Engineer: The target is chromosome segregation protein SMC from Natronoarchaeaceae, possibly a single domain: MGLGSTAKKVQKLADRAEQLYAQLKDVRERVISLERQVEESNERVSALETDSEKQLVLLKAIAEEQGIDADQVLADAAIDEAEDDTEDAESESSTDGDATNDADESDESAESGTPSADA

The starting minibinder is: SILMEVPIATARIKIAHKEIEKEMAILDKAIAAGSPKSTIQTALINILKAVFNFQNNLAIIKIVYKEAKKELKKRKKKAKKKKGGNN

Predicted complex (target, then binder):
Amino acid sequence: MGLGSTAKKVQKLADRAEQLYAQLKDVRERVISLERQVEESNERVSALETDSEKQLVLLKAIAEEQGIDADQVLADAAIDEAEDDTEDAESESSTDGDATNDADESDESAESGTPSADA
Amino acid sequence: SILMEVPIATARIKIAHKEIEKEMAILDKAIAAGSPKSTIQTALINILKAVFNFQNNLAIIKIVYKEAKKELKKRKKKAKKKKGGNN
């Protein structure tokens, strides 16, 4: 039971961590690509969500083997995020001290003809 | 403006992914050093939180993209109806 069992658990942890690391590098490349094409990238975001879910599954399995309640950690993180967002939602005033209005768009650019007499 | 939120959300996704990589490196070092189980557990907890944050940022950019498309449509419509005359 002694060191041999612990060494096997550490090696299994290391092997699984390497798998997760490989998945993270693929996600990194997809994240960089997203920056360039975000207007048309809804499918790419969905692919990132799918890949991130695979990472999370592996990570949860690793964490549970190490005695962590992964679902509790995620629940706590979700609660913390909701509380922070609520506090941030407070501010903002729309300062519309801007004097521009709709009517402030272009000028008398008339498509109409051009009676020179007007000039 | 919602259109400025697009690059902000993209940058947050990149930062969140770098955070995952940083926490993974800490785990890797801890394993190689034979660190105590509590150190391994802390590293795993931090990775879990980083993945959660990354997923939240993905959900946000989907919303931001949808609203940015609405805003671009609105600006196109306004530009086509351009009136001459402003003060």

Analyst: The structures and binding changes are all computed predictions, not measurements.

Engineer: Would a binder with Q to E at position 55 and K to G at position 83 beat the start?

Analyst: Probably not; predicted binding falls far short. Binder Q55 hydrogen-bonds to target S52, while K83 has no steady partner. The mutant cannot be placed reliably, so contacts explain little. Added negative charge near target E49 and E53 may hurt, but neither swap is isolated. The start remains the template, our best design so far.

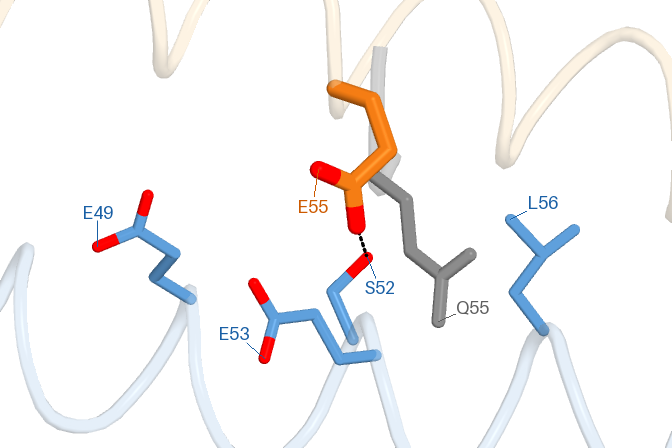
Q to E at position 55, old side chain gray and new orange, with target E49, S52, E53 and L56 in blue. The close-ups each come from a single predicted structure, whose polar contacts are dashed; the text counts only contacts that most of the models share.

Engineer: Following H to Y at position 17, how does binding compare?

Analyst: It is predicted to be comparable, so the template stays. H17, in the binder's first helix, hydrogen-bonds to target L24's backbone and touches V27 and R28. Tyrosine finds no lasting contact, but the binder shifts and its K76 gains a salt bridge with target E35, perhaps compensating.

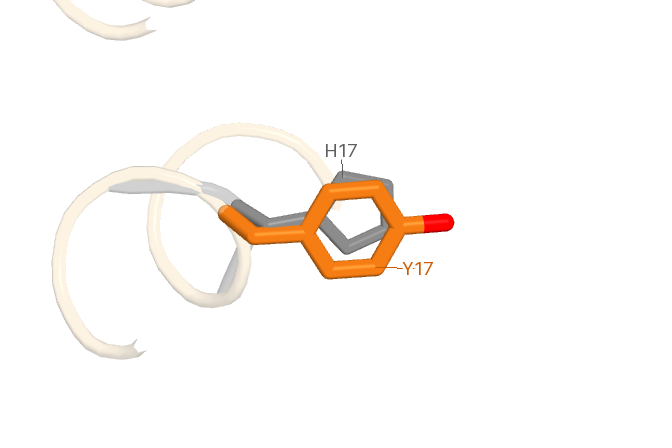
H to Y at position 17, with the old binder overlaid on the new pose.

Engineer: Is binding better or worse with I to Y at position 61 and K to L at position 83?

Analyst: Better, by prediction. Both sit in the second helix. Binder Y61 keeps isoleucine's contact with target V45 and adds a hydrogen bond to N42's backbone, while binder L83 nestles against target Y21, L24, K25 and R28. The pose shifts too, so credit cannot be divided. This mutant becomes the template.

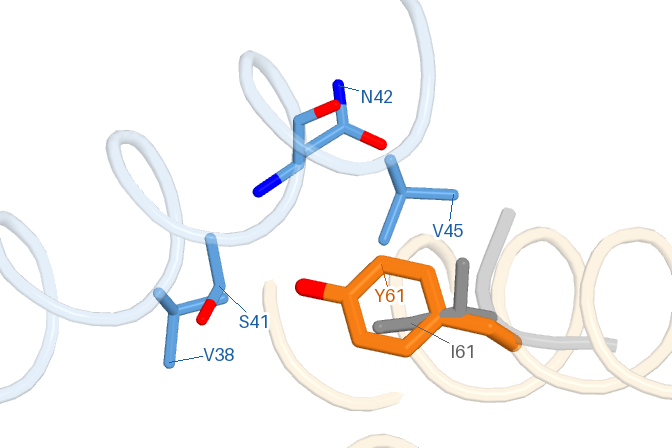
I to Y at position 61, with target V38, S41, N42 and V45.

Engineer: Would Q to Y at position 55 with A to K at position 79 beat it?

Analyst: Probably not; they are modelled as even, and neither swap stays. Tyrosine only grazes target S52, losing the hydrogen bond, which suggests that bond is dispensable. Binder position 79 trades target R28 for V27.

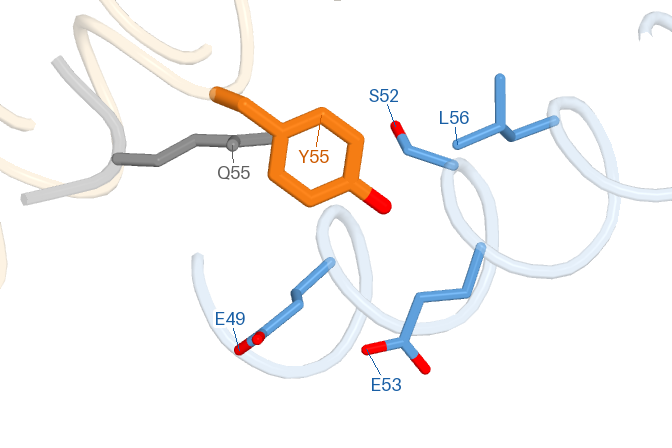
Q to Y at position 55, with target E49, S52, E53 and L56.

Engineer: How does the binder compare after V to F at position 6?

Analyst: It is predicted to bind better. Valine touches target V38, whereas phenylalanine also reaches S41, so the larger ring plausibly covers more of the target helix. F6 joins the template.

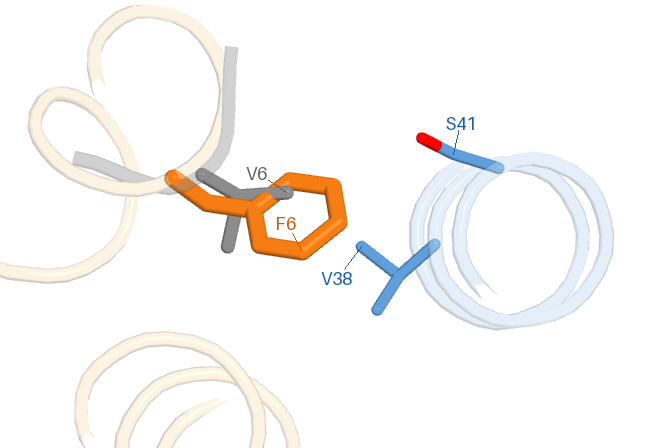
V to F at position 6, with target V38 and S41.

Engineer: Do F to V at position 6 and F to I at position 54 help or hurt?

Analyst: They hurt predicted binding greatly, so the template stands. Valine now only brushes target V38. Binder F54 lies against target L48 and S52, whereas isoleucine hardly reaches S52. Undoing the previous gain probably explains some of the drop, and the shorter, branched isoleucine may add to it.

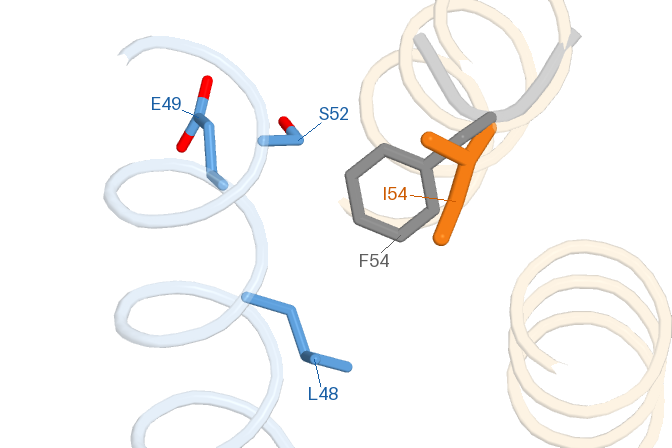
F to I at position 54, with target L48, E49 and S52.

Engineer: If built, would a mutant with Y to S at position 65 outdo the template?

Analyst: Probably not; a tie is expected, and Y65 stays. The ring rests on target V38 and N42 and hydrogen-bonds to E39. Serine bonds to N42 instead, and binder Y61 gains a bond to target S41, possibly offsetting the lost packing.

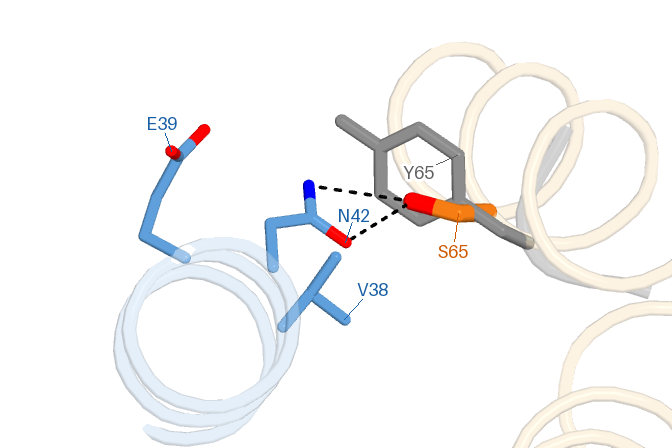
Y to S at position 65, with target V38, E39 and N42.

Engineer: Where does K to Y at position 62 leave binding?

Analyst: About level in the prediction, so K62 stays. Its salt bridge with target E49 gives way to a hydrogen bond and packing with the same glutamate, apparently a fair exchange.

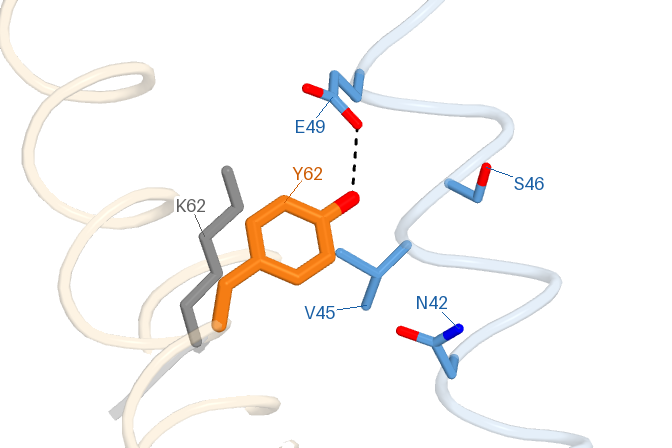
K to Y at position 62, with target V45 and E49.

Engineer: Does binding get better or worse with I to A at position 47?

Analyst: Better, as modelled. Both side chains touch target L59, but with alanine, binder I20 and M24 reach target Q55, and M24 also meets target L58. Binder I45 loses target I68. Less bulk may let the first helix settle closer. A47 enters the template.

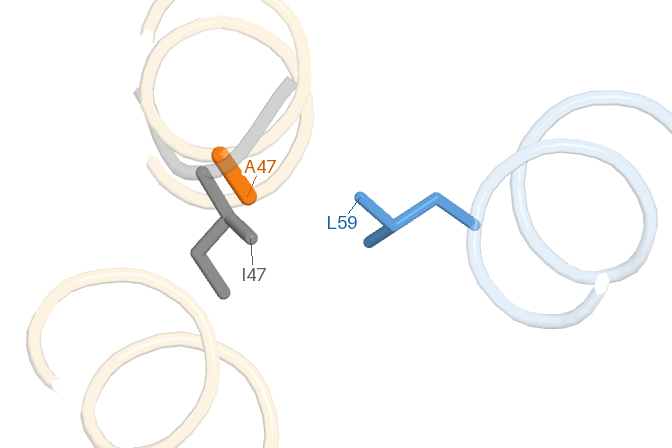
I to A at position 47, with target L59.

Engineer: Would V to K at position 51 plus K to V at position 76 beat that?

Analyst: Probably not; predicted binding is even, and neither is kept. Binder K51 retains valine's contact with target L56, adding a hydrogen bond to S52 and a salt bridge with E53. Binder position 76 loses its bridge to target E35, so the effects may cancel.

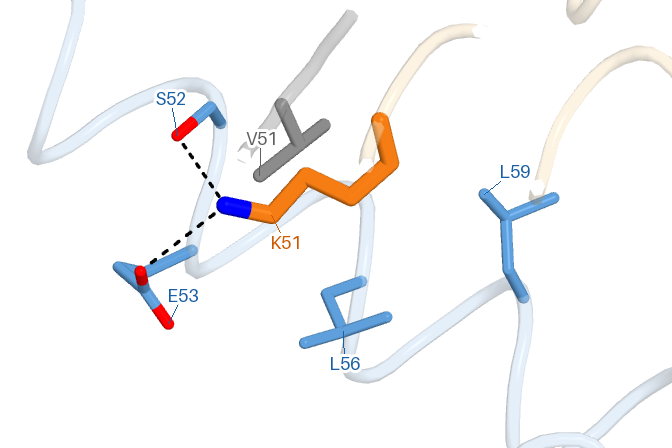
V to K at position 51, with target S52, E53, L56 and L59.

Engineer: Following F to H at position 52 and Y to H at position 61, how does the mutant compare?

Analyst: It is expected to bind comparably, leaving the template unchanged. Binder H52 covers target A77 and A78 as phenylalanine does and adds a hydrogen bond to E81. Binder H61 keeps target V45 but loses the bond to N42, perhaps balancing that gain.

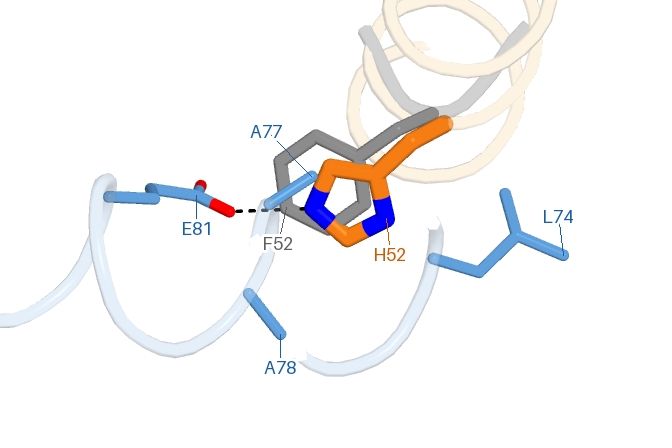
F to H at position 52, with target L74, A77, A78 and E81.

Engineer: Is K to A at position 69 better or worse?

Analyst: Neither, by prediction, so K69 stays. Alanine gives up the salt bridge with target E39. That pairing may be worth little, as is common where water competes for charges.

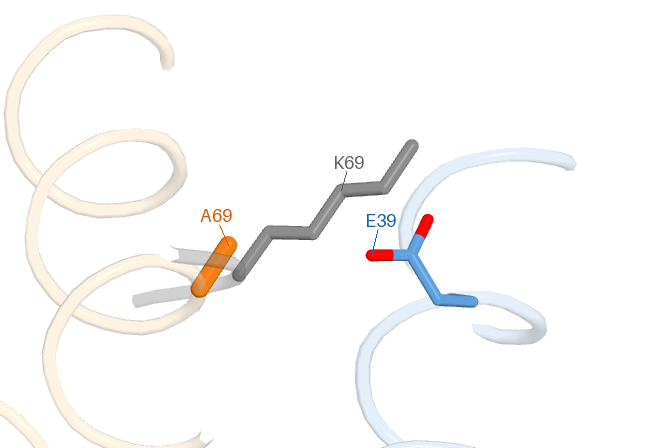
K to A at position 69, with target E39.

Engineer: Would I to V at position 45 surpass the template?

Analyst: Probably not; they are computed to be even, and I45 stays. Both lean on target V73, so isoleucine's extra carbon seems unnecessary.

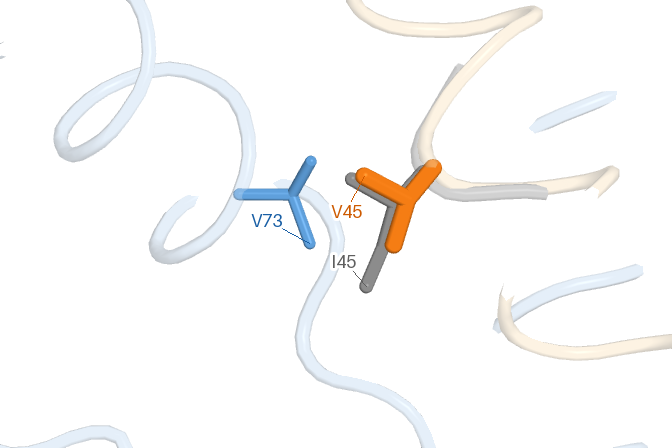
I to V at position 45, with target V73.

Engineer: How does binding compare after H to I at position 17 and F to M at position 54?

Analyst: It is predicted to be far worse, and both are dropped. Binder H17 now touches target L48 and hydrogen-bonds to D51, while isoleucine keeps only L48. Methionine also keeps L48 but loses phenylalanine's contacts with target E49 and S52. Binder I20 and M24 lose target Q55, suggesting a loosened first helix, though either swap could be responsible.

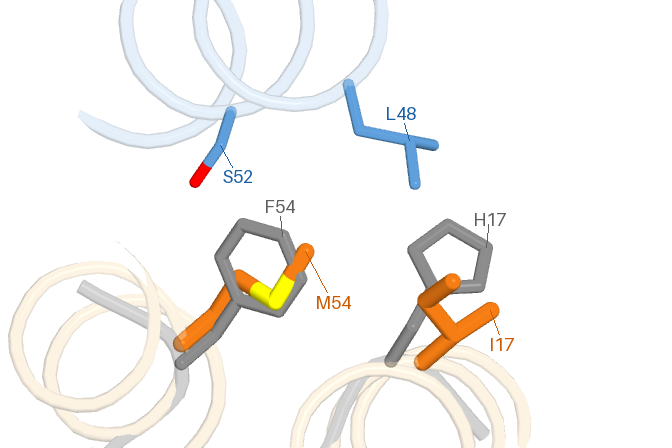
H to I at position 17 and F to M at position 54, with target L48 and S52.

Engineer: Do K to Q at position 37 and L to I at position 48 strengthen or weaken binding?

Analyst: Most likely neither, as modelled, so the template holds. Either residue at binder position 37 merely skims target Q66. Isoleucine keeps leucine's contacts with target L59, A70 and V73 and adds L74, without evident benefit.

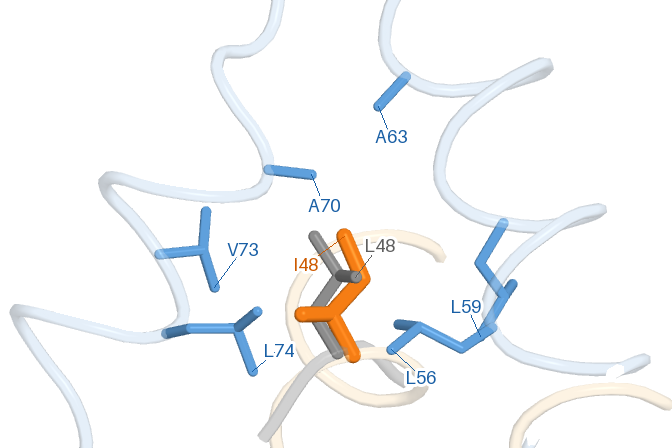
L to I at position 48, with target L59, A70, V73 and L74.

Engineer: Would K to R at position 37 with F to M at position 54 come out ahead?

Analyst: Probably not; the prediction is a tie, and neither is kept. Arginine hydrogen-bonds to target Q66's backbone, while methionine holds target L48 and S52 but not E49. This points to losing binder H17 as the trouble in the earlier methionine mutant, unless arginine masks a cost here.

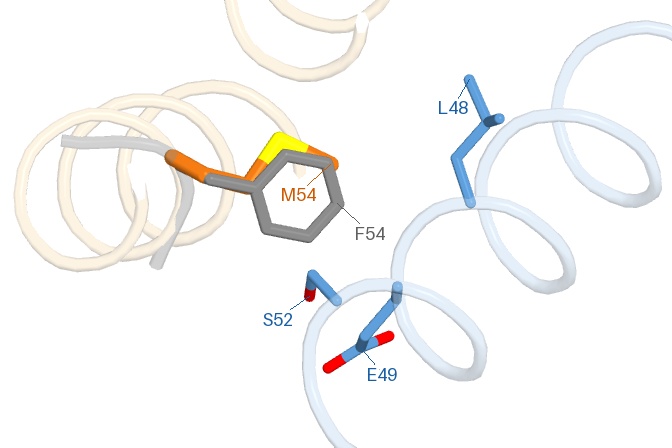
F to M at position 54, with target L48, E49 and S52.

Engineer: Which design is best overall?

Analyst: The one carrying F6, A47, Y61 and L83. It is predicted to bind far better than the start, with a confidently modelled interface: SILMEFPIATARIKIAHKEIEKEMAILDKAIAAGSPKSTIQTALINALKAVFNFQNNLAIYKIVYKEAKKELKKRKKKAKKKLGGNN

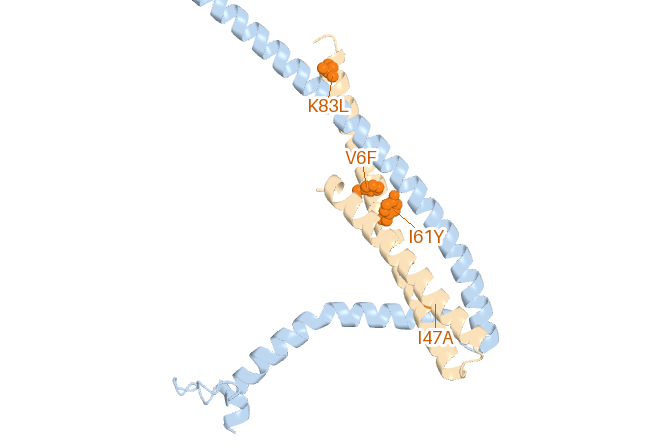
The final complex, target pale blue and binder pale orange, with side chains that differ from the start as orange spheres.

Engineer: What does this target want from a binder?

Analyst: The predictions favor a long, largely hydrophobic face along the target's helices. On the binder, that means an aromatic ring at position 6 against target V38 and S41, and a small side chain at 47 beside target L59. Binder Y61 and L83 are favored as a pair, meeting target N42 and V45 and the stretch from Y21 to R28, respectively. Binder L44 and L48 cover the nonpolar patch around target L59.

Binder position 54 seems to suit phenylalanine or flexible methionine against target L48 and S52. In the final pose, position 17 appears to prefer a hydrogen-bonding partner for target D51, although tyrosine is tolerated in the starting design. The salt bridges from binder K62 and K69 each look replaceable.

The predictions disfavor three binder combinations: E55 with G83, V6 with I54, and I17 with M54. Added contacts alone often bring no predicted gain, so weigh each swap by how both helices sit afterward.